# Shaping a minibinder for a DUF2240 family protein

A lone histidine sits on a helix at this binding site, among greasy side chains and scattered charges. The target is a DUF2240 family protein from Candidatus Methanollivieraceae, possibly a single domain of it. All structures and binding effects here come from computation, and none has been measured.

Target sequence: MDELKKIIAKVFLRKRRQITRSEFIFALSYDLRWFSKKEAEKIFEVSVRENLLEDKEGVLRTKFDFYRVDLPHDFKPEPDFDFKSKSKEEKSLDVILKRIMKEKKIDEKEAMAEINKTQEDFQGLISMEVSALLVARDMGVDIDDVLERYHKELVEKRLKSI

Starting binder: SPKYYSPEGKTAVNMIKVGDYLILLKESSNGKYGVFRIDWKKDRKLQLVKENLTEEEADKLFEELRKQ

Predicted starting complex, target first:
């Protein structure tokens, strides 16, 4: 996410605050030569999806203050930048784990031990994420929002394999 | 029983909460699907609801359950 914000900030610092979709794609592919046209189009789509850009009929605005981005003068994205993976929300397992650790004041090893034990009690027939949800339920940790997050994560994973 | 399905599904392919249940869609190694449930409030049991579904049948069942 931080690298995507730097990419967007570089474009907007070179241009005015309100630019078109075509200007954004051209900046990434022709002006900066960081990405192909197809890659730049994908970065645009991800940036809108992640609520970093607002697109109103082809006129773009950032949803963050690009002047406050820590952007080195010589910034260049890594050649293997994977904007698909880096623009996704935190994984459901990580959200559950952090919440258990915080609310129960236990370390990751202890939390994972409970999760692994629960999965073993189900003979490996449930996912680690479902095991973590059951552990959180048993501990009285509120994870109702994560139920929907995990559902969306699974649906997205299946769509990605198409 | 989960044992009939045990070597087939490794992880949930889909999950929703409907009422007091988690409903899990699991894939087997044979490309068939099983729908399982866990009672969210009380249970330590994985219950088989339906098995040997095609992907289309499983998705349809899941969408029907989700609408409840």
């Amino acid at each position: 996410m931080d690298e995507l914000k730097k990419i967007i900030a570089k474009v907007f610092l070179r241009k005015r605050r309100q630019i078109t979709r075509s200007e954004f794609i051209f900046a990434l592919s022709y002006d900066l030569r960081w990405f192909s046209k197809k890659e730049a189009e994908k970065i645009f789509e991800v940036s809108v999806r992640e609520n970093l850009l607002e697109d109103k009929e082809g006129v773009l605005r950032t949803k963050f203050d690009f002047y406050r981005v820590d952007l080195p003068h010589d910034f260049k994205p890594e050649p293997d930048f994977d904007f698909k993976s880096k623009s996704k929300e935190e994984k459901s397992l990580d959200v559950i784990l952090k919440r258990i650790m915080k609310e129960k004041k236990i370390d990751e090893k202890e939390a994972m031990a409970e999760i692994n034990k629960t999965q073993e009690d189900f003979q490996g027939l449930i996912s680690m994420e479902v095991s973590a949800l059951l552990v959180a339920r048993d501990m009285g940790v509120d994870i109702d929002d994560v139920l929907e997050r995990y559902h969306k994560e699974l649906v997205e994973k299946r769509l990605k394999s198409i | 029983s989960p044992k009939y399905y045990s070597p087939e599904g490794k992880t949930a392919v889909n999950m929703i909460k409907v009422g007091d249940y988690l409903i899990l869609l699991k894939e087997s190694s044979n490309g068939k699907y099983g729908v399982f449930r866990i009672d969210w409030k009380k249970d330590r049991k994985l219950q088989l609801v339906k098995e040997n579904l095609t992907e289309e049948e499983a998705d349809k069942l899941f969408e029907e359950l989700r609408k409840q």

The binder has 68 residues, so every residue numbered above 100 belongs to the target, including that histidine, H151. Each variant is built on the working design, the best so far, and compared with it.

## 1. W40→N

If W40→N were adopted in a binder loop, would it be worth keeping?

Result: No, predicted binding declines sharply. The tryptophan rests against the target's L133, L134, R137 and I143, and hydrogen-bonds to R137 through the backbone. With small, polar asparagine, the binder cannot be placed reliably, which suggests that this greasy patch needs a large nonpolar partner.

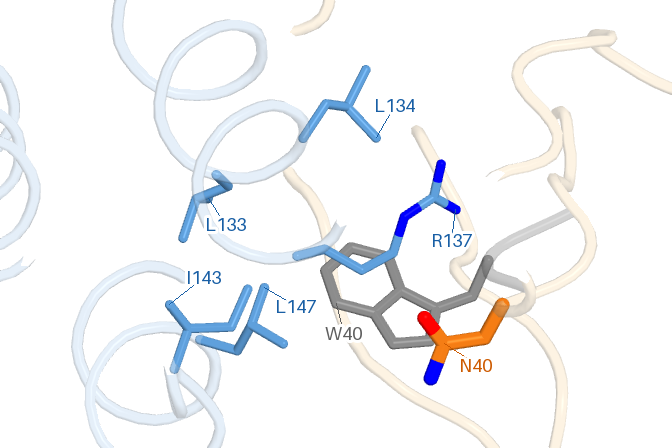
W40→N beside L133, L134, R137, I143 and L147, with the old side chain gray, the new one orange and the target's residues blue. Only one of the repeated predictions is pictured each time, with dashes for its possible hydrogen bonds; the text follows the consensus of the predictions, so the two can differ.

## 2. K26→Q

Does K26→Q, on the second strand, cost the binder predicted affinity?

Result: No, it gains predicted affinity, and the variant becomes the working design. Both side chains hydrogen-bond to the backbone of L125, but neutral glutamine may be easier to bury than lysine. The binder's D43 also acquires a backbone hydrogen bond to R137.

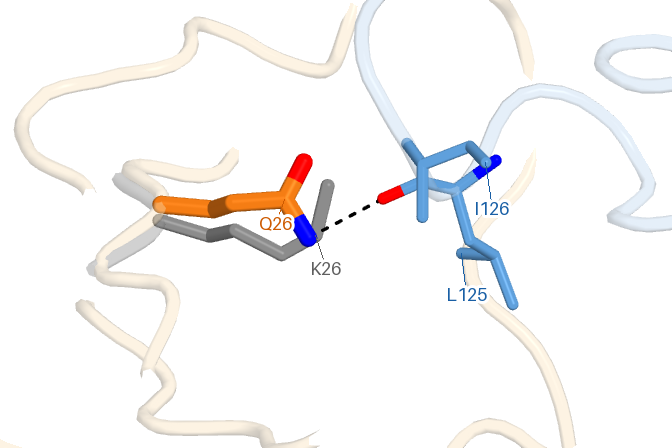
K26→Q near the target's L125 and I126.

## 3. S6→T, A12→M and I16→V

With S6→T, A12→M and I16→V, would the modelled binder hold on more firmly?

Result: No, it is expected to hold about as firmly, so the working design stays. Loop position 6 makes no lasting contact either way. On the first strand, methionine presses against I126, S127, Y150 and L154, where alanine offers little, while valine loosens the contact with H151. A gain and a loss could be cancelling.

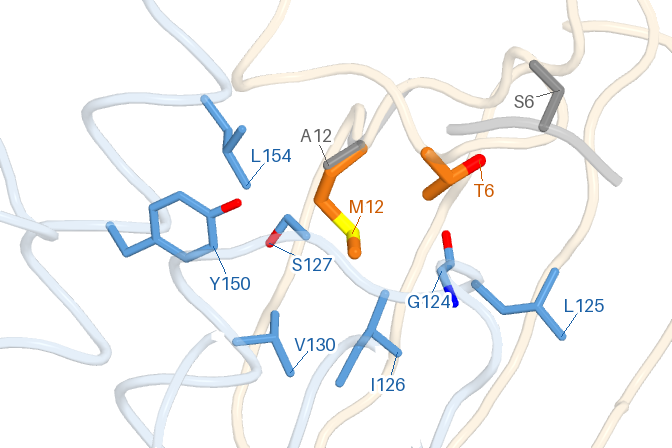
A12→M and S6→T, with target residues G124 to S127, V130, Y150 and L154.

## 4. A12→M

Would A12→M be worth keeping on its own?

Result: Not especially; predicted binding barely changes, and alanine stays. Methionine again reaches I126, S127, Y150 and L154, so the preceding variant was probably not hiding a gain. Perhaps the cost of immobilizing a flexible side chain offsets the added contact.

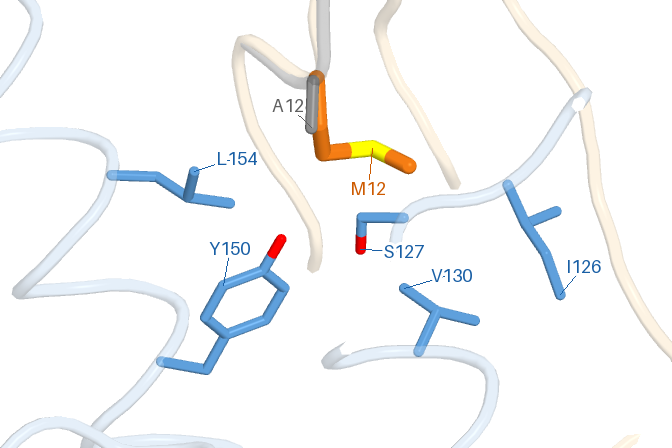
A12→M among the target's I126, S127, V130, Y150 and L154.

## 5. D59→R

Does the binder lose predicted affinity with D59→R in its helix?

Result: Yes, computed affinity falls, and the change is dropped. Aspartate forms a salt bridge with R158, whereas arginine shares that residue's positive charge and finds no stable partner. A new hydrogen bond from the binder's Y33 to R158 apparently fails to compensate.

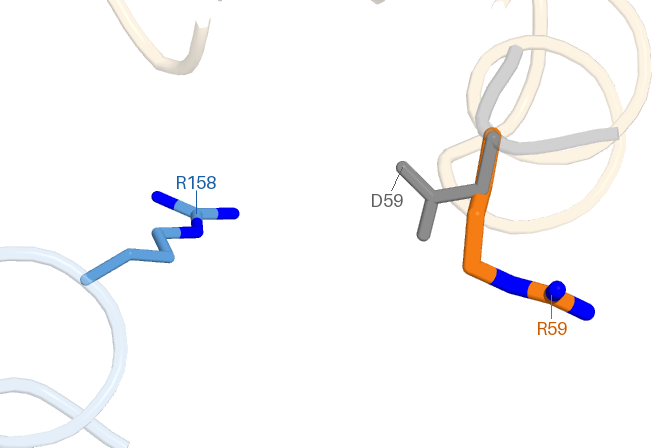
D59→R and the target's R158.

## 6. K10→P, N14→D and D43→S

Given K10→P, N14→D and D43→S, would the binder be expected to grip more firmly?

Result: Yes, more firmly in the prediction, and all three enter the working design. Each position keeps its role: 10 lies against L125, 14 hydrogen-bonds to H151, and 43 keeps its backbone bond to R137. The binder's L22 now meets L147. Proline may stiffen its loop and aspartate may suit histidine, but no single change can be credited.

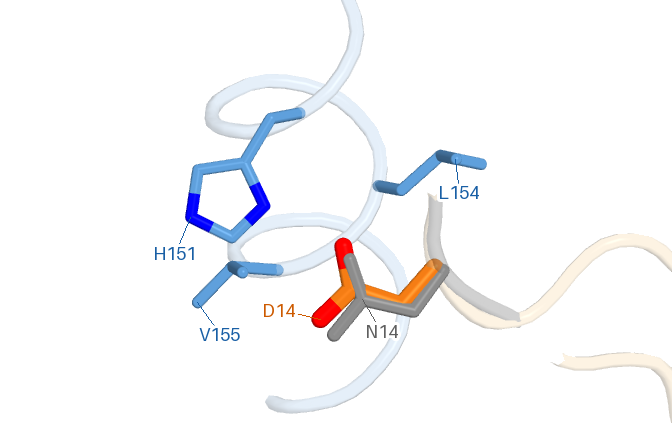
N14→D beside the target's H151, L154 and V155.

## 7. S28→F

If S28→F were adopted on the second strand, would it be worth keeping?

Result: Yes, predicted binding improves, and it joins the working design. Serine has no lasting contact with the target, phenylalanine only grazes L125, and the binder's M15 loses touch with L133. These contacts do not explain the gain.

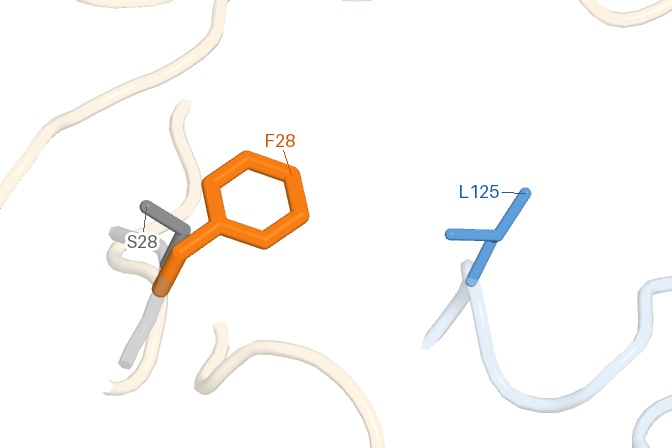
S28→F near the target's L125.

## 8. W40→N

Does W40→N lose predicted affinity when made in the current working design?

Result: Yes, a great deal of predicted affinity is lost, so tryptophan stays. Asparagine keeps the backbone bond to R137 but gives up the packing against L133, L134, R137, I143 and L147. The binder's M15 reaches V130 and L133, and K17 pairs with D144, yet neither seems to replace the large ring.

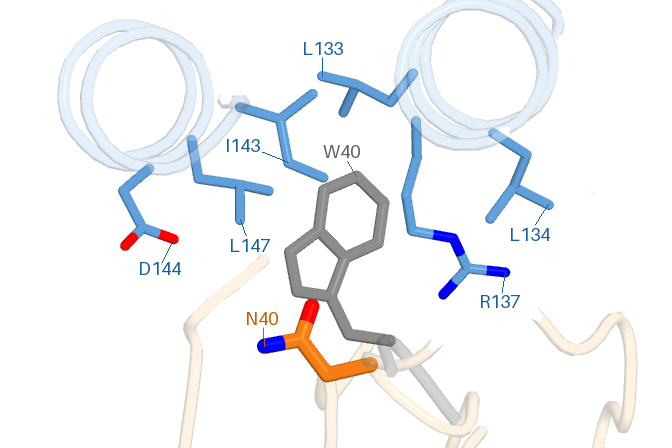
W40→N with the target's L133, L134, R137, I143, D144 and L147.

## 9. M15→P

With M15→P on the first strand, would the modelled binder hold on more firmly?

Result: No, the predicted hold is far weaker, and the change is discarded. Methionine lies against L147 and Y150 and makes a backbone hydrogen bond to H151. Proline touches V130, L133 and Y150, but the binder shifts, and both that bond and D14's bond to H151 disappear. Proline lacks an amide hydrogen and fits strands poorly, which probably disrupts this edge.

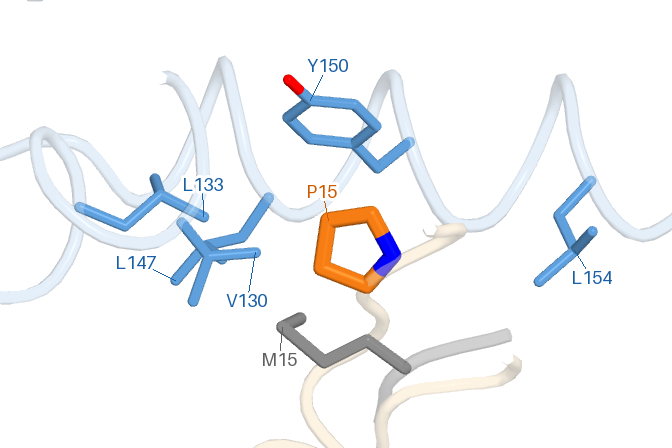
M15→P among the target's V130, L133, L147, Y150 and L154.

## 10. R44→Q

Would adopting R44→Q in a binder loop pay off?

Result: No, computed binding declines, so arginine remains. Despite lying near the positive R137, it forms a salt bridge with D138, hydrogen-bonds to T118 and leans on F122. Shorter, neutral glutamine merely brushes F122, and the binder's S43 loses its bond to R137. Reach and charge both appear useful.

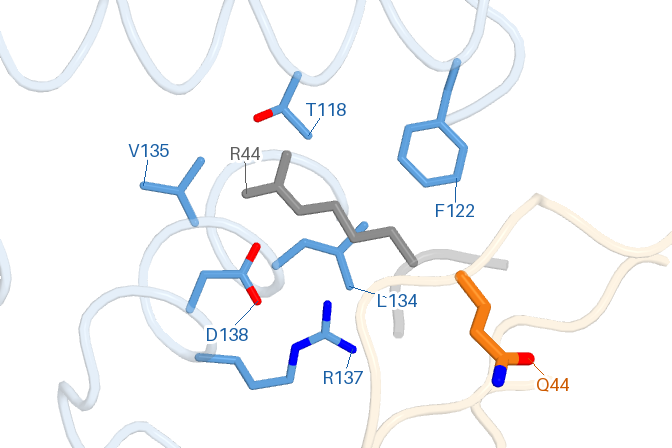
R44→Q with the target's T118, F122, L134, V135, R137 and D138.

## 11. M15→L, S43→I and E55→M

Do M15→L, S43→I and E55→M together cost predicted affinity?

Result: Yes, the predicted loss is large, and none is kept. Leucine retains Y150 but loses L147 and the backbone bond to H151. Isoleucine trades the backbone bond to R137 for contact with D138, and methionine in the helix forfeits the salt bridge to R158. The binder's R44 gains a salt bridge with D121. Any of the losses could be responsible.

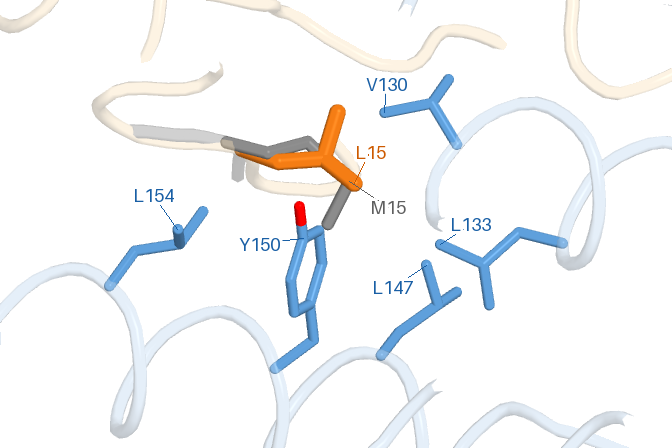
M15→L beside the target's V130, L133, L147, Y150 and L154.

## 12. R44→V

With R44→V, would the binder be expected to hold the target more firmly?

Result: No, less firmly in the model, and the change is dropped. Valine can neither pair with D138 nor hydrogen-bond to T118, and it only skims F122. Polar and nonpolar replacements have now both fallen short, suggesting that arginine's long, charged side chain matters.

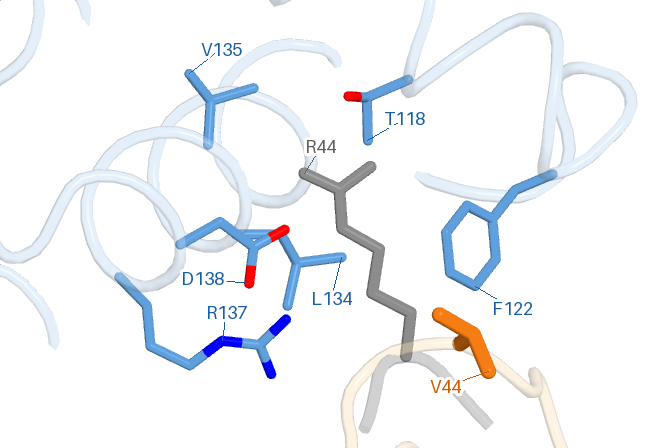
R44→V with the target's T118, F122, L134, V135, R137 and D138.

## 13. E8→D, G9→S and L24→F

If E8→D, G9→S and L24→F were adopted, would they be worth keeping?

Result: No, predicted binding declines, and they are set aside. In the loop, position 8 still has no stable partner and position 9 still grazes G124. On the second strand, phenylalanine settles against V130, where leucine lightly touches I126 and V130. The contacts offer no clear cause.

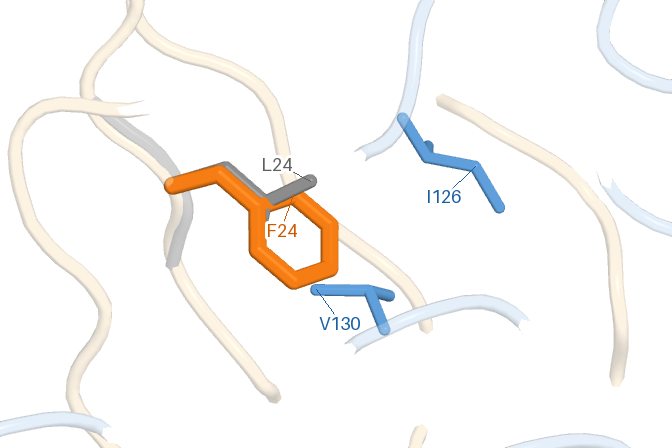
L24→F near the target's I126 and V130.

## 14. V13→I

Does V13→I, on the first strand, lower predicted affinity?

Result: No, computed affinity is preserved, though without a gain valine stays. Both branched side chains rest against R158, and the binder's I38 picks up contact with F122. The extra carbon seems tolerated but unnecessary.

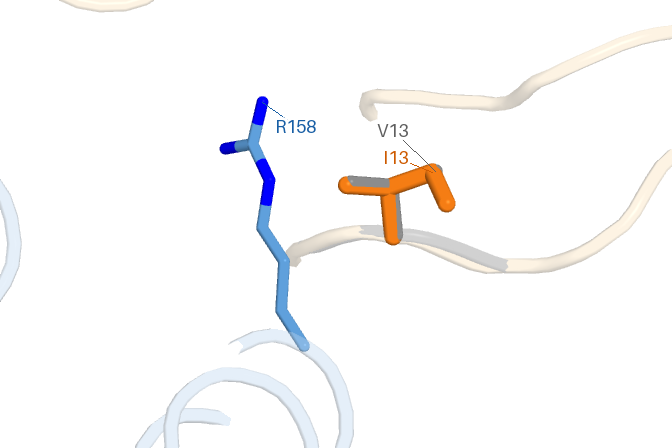
V13→I beside the target's R158, with the old binder laid onto the new pose.

## 15. A12→V, E55→Q and D59→T

Given A12→V, E55→Q and D59→T, would the modelled grip be firmer?

Result: No, it is predicted to be far weaker, so none is retained. Valine only brushes its surroundings, including L154, which alanine sits against in the working design. Both helix salt bridges to R158 vanish, and the binder's K17 and L22 leave L147. The lost charges are plausible culprits, given D59→R, but this variant cannot separate the causes.

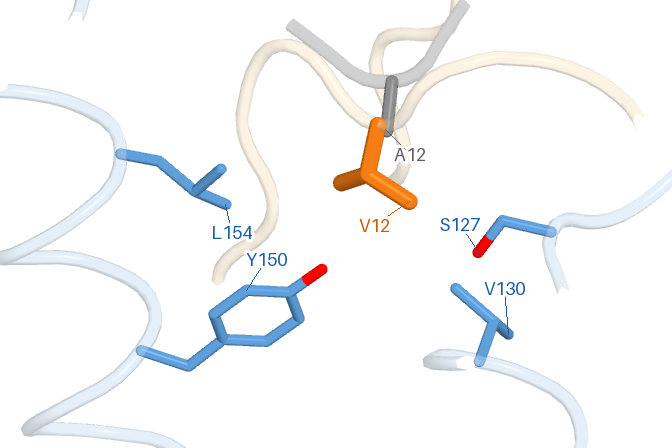
A12→V among the target's S127, V130, Y150 and L154.

## 16. A12→K, D14→E and K42→E

Would A12→K, D14→E and K42→E be worth adopting together?

Result: No, computed binding declines steeply, and all are dropped. Lysine loses L154, while loop position 42 still only skims R137. Glutamate at 14 swaps the H151 bond for contact with L154 and salt bridges to K157 and R158. The binder shifts, and M15 loses L147 and its H151 bond. New salt bridges apparently cannot repay that displacement.

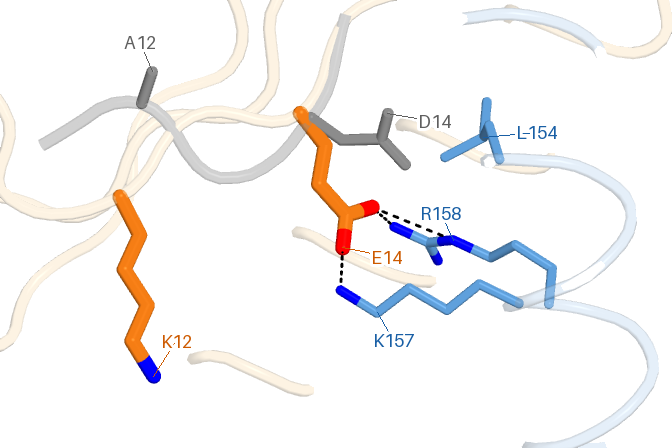
D14→E and A12→K near the target's L154, K157 and R158, with the old binder laid onto the new pose.

## 17. D14→R

Does the D14→R variant lose predicted affinity?

Result: Yes, the computed loss is severe, so aspartate stays. Arginine gives up the hydrogen bond to H151 and only grazes Y150 and L154. Again the binder moves, and M15's backbone bond to H151 breaks. Since asparagine and aspartate both make the side-chain bond, a short hydrogen-bonding residue seems to fit best.

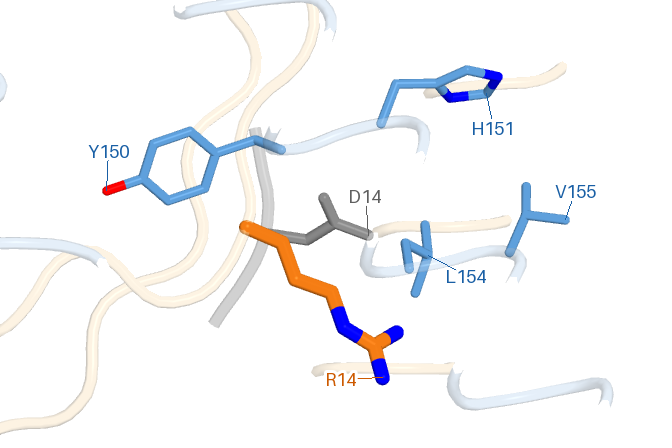
D14→R with the target's Y150, H151, L154 and V155.

## 18. P10→Y

With P10→Y in a binder loop, would the predicted hold be firmer?

Result: No, the modelled hold weakens, and proline remains. Tyrosine keeps the L125 contact and adds hydrogen bonds to the backbone of I126 and S127, while the binder's A12 loses L154. Proline's hold on the loop's shape may be worth more than those bonds.

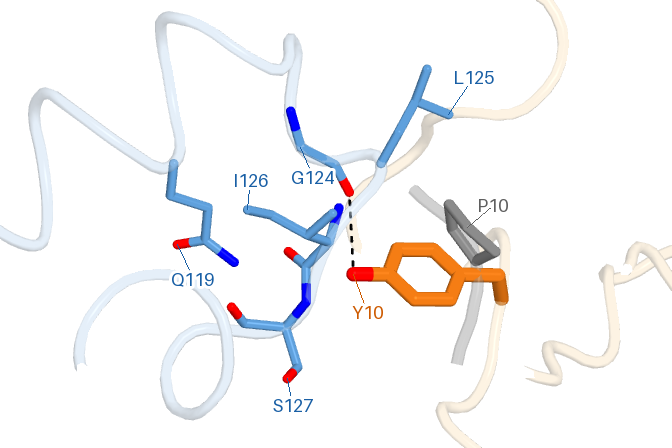
P10→Y beside the target's Q119 and G124 to S127.

## 19. V13→P

If V13→P were adopted, would it be worth keeping?

Result: No, predicted binding falls heavily, and valine stays. Proline meets S127 instead of R158, the binder shifts, and both D14 and M15 lose their hydrogen bonds to H151. Because isoleucine is tolerated here, the likely problem is proline's distortion of the strand.

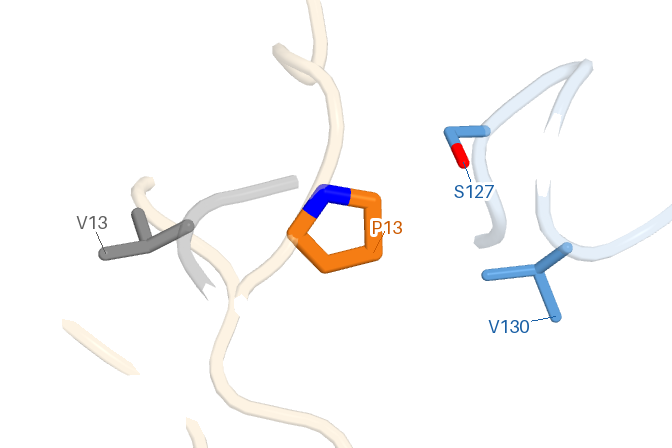
V13→P near the target's S127 and V130, with the old binder laid onto the new pose.

## What the target wants

The best design is variant 7, carrying K10→P, N14→D, K26→Q, S28→F and D43→S. Its predicted binding is far better than the starting binder's, and its interface is modelled with confidence.

Final binder: SPKYYSPEGPTAVDMIKVGDYLILLQEFSNGKYGVFRIDWKKSRKLQLVKENLTEEEADKLFEELRKQ

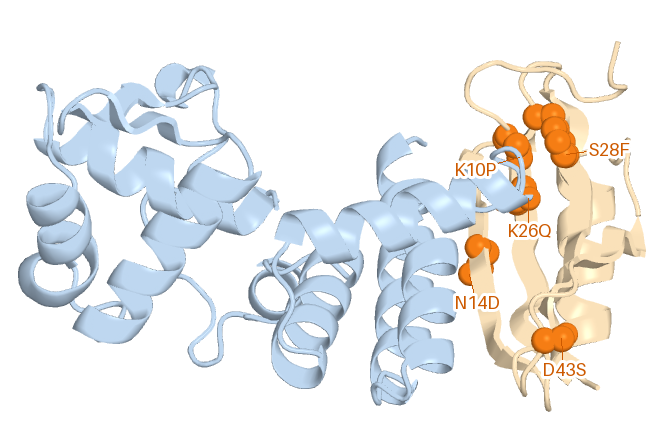
The whole final complex, with the target pale blue, the binder pale orange and the side chains that differ from the start as orange spheres.

The predictions favor a large aromatic residue at binder position 40, covering the patch around L133, L134, I143 and L147. They also favor a first strand held against H151, with a branched nonpolar residue at 13, a short hydrogen-bonding one at 14 and methionine at 15.

Around this core, the models prefer arginine at 44 for D138, T118 and F122, and acidic residues facing R158, with firmer evidence for 59 than for 55. Near L125, they favor glutamine at 26, phenylalanine at 28, and proline over tyrosine at 10. Nonpolar I38 and L46 contribute packing but remain untested.

The predictions argue against a small polar residue at 40, proline at 13 or 15, long charged side chains at 14, and a positive charge at 59. Extra contacts alone bring no assured gain, especially when they displace the binder from H151.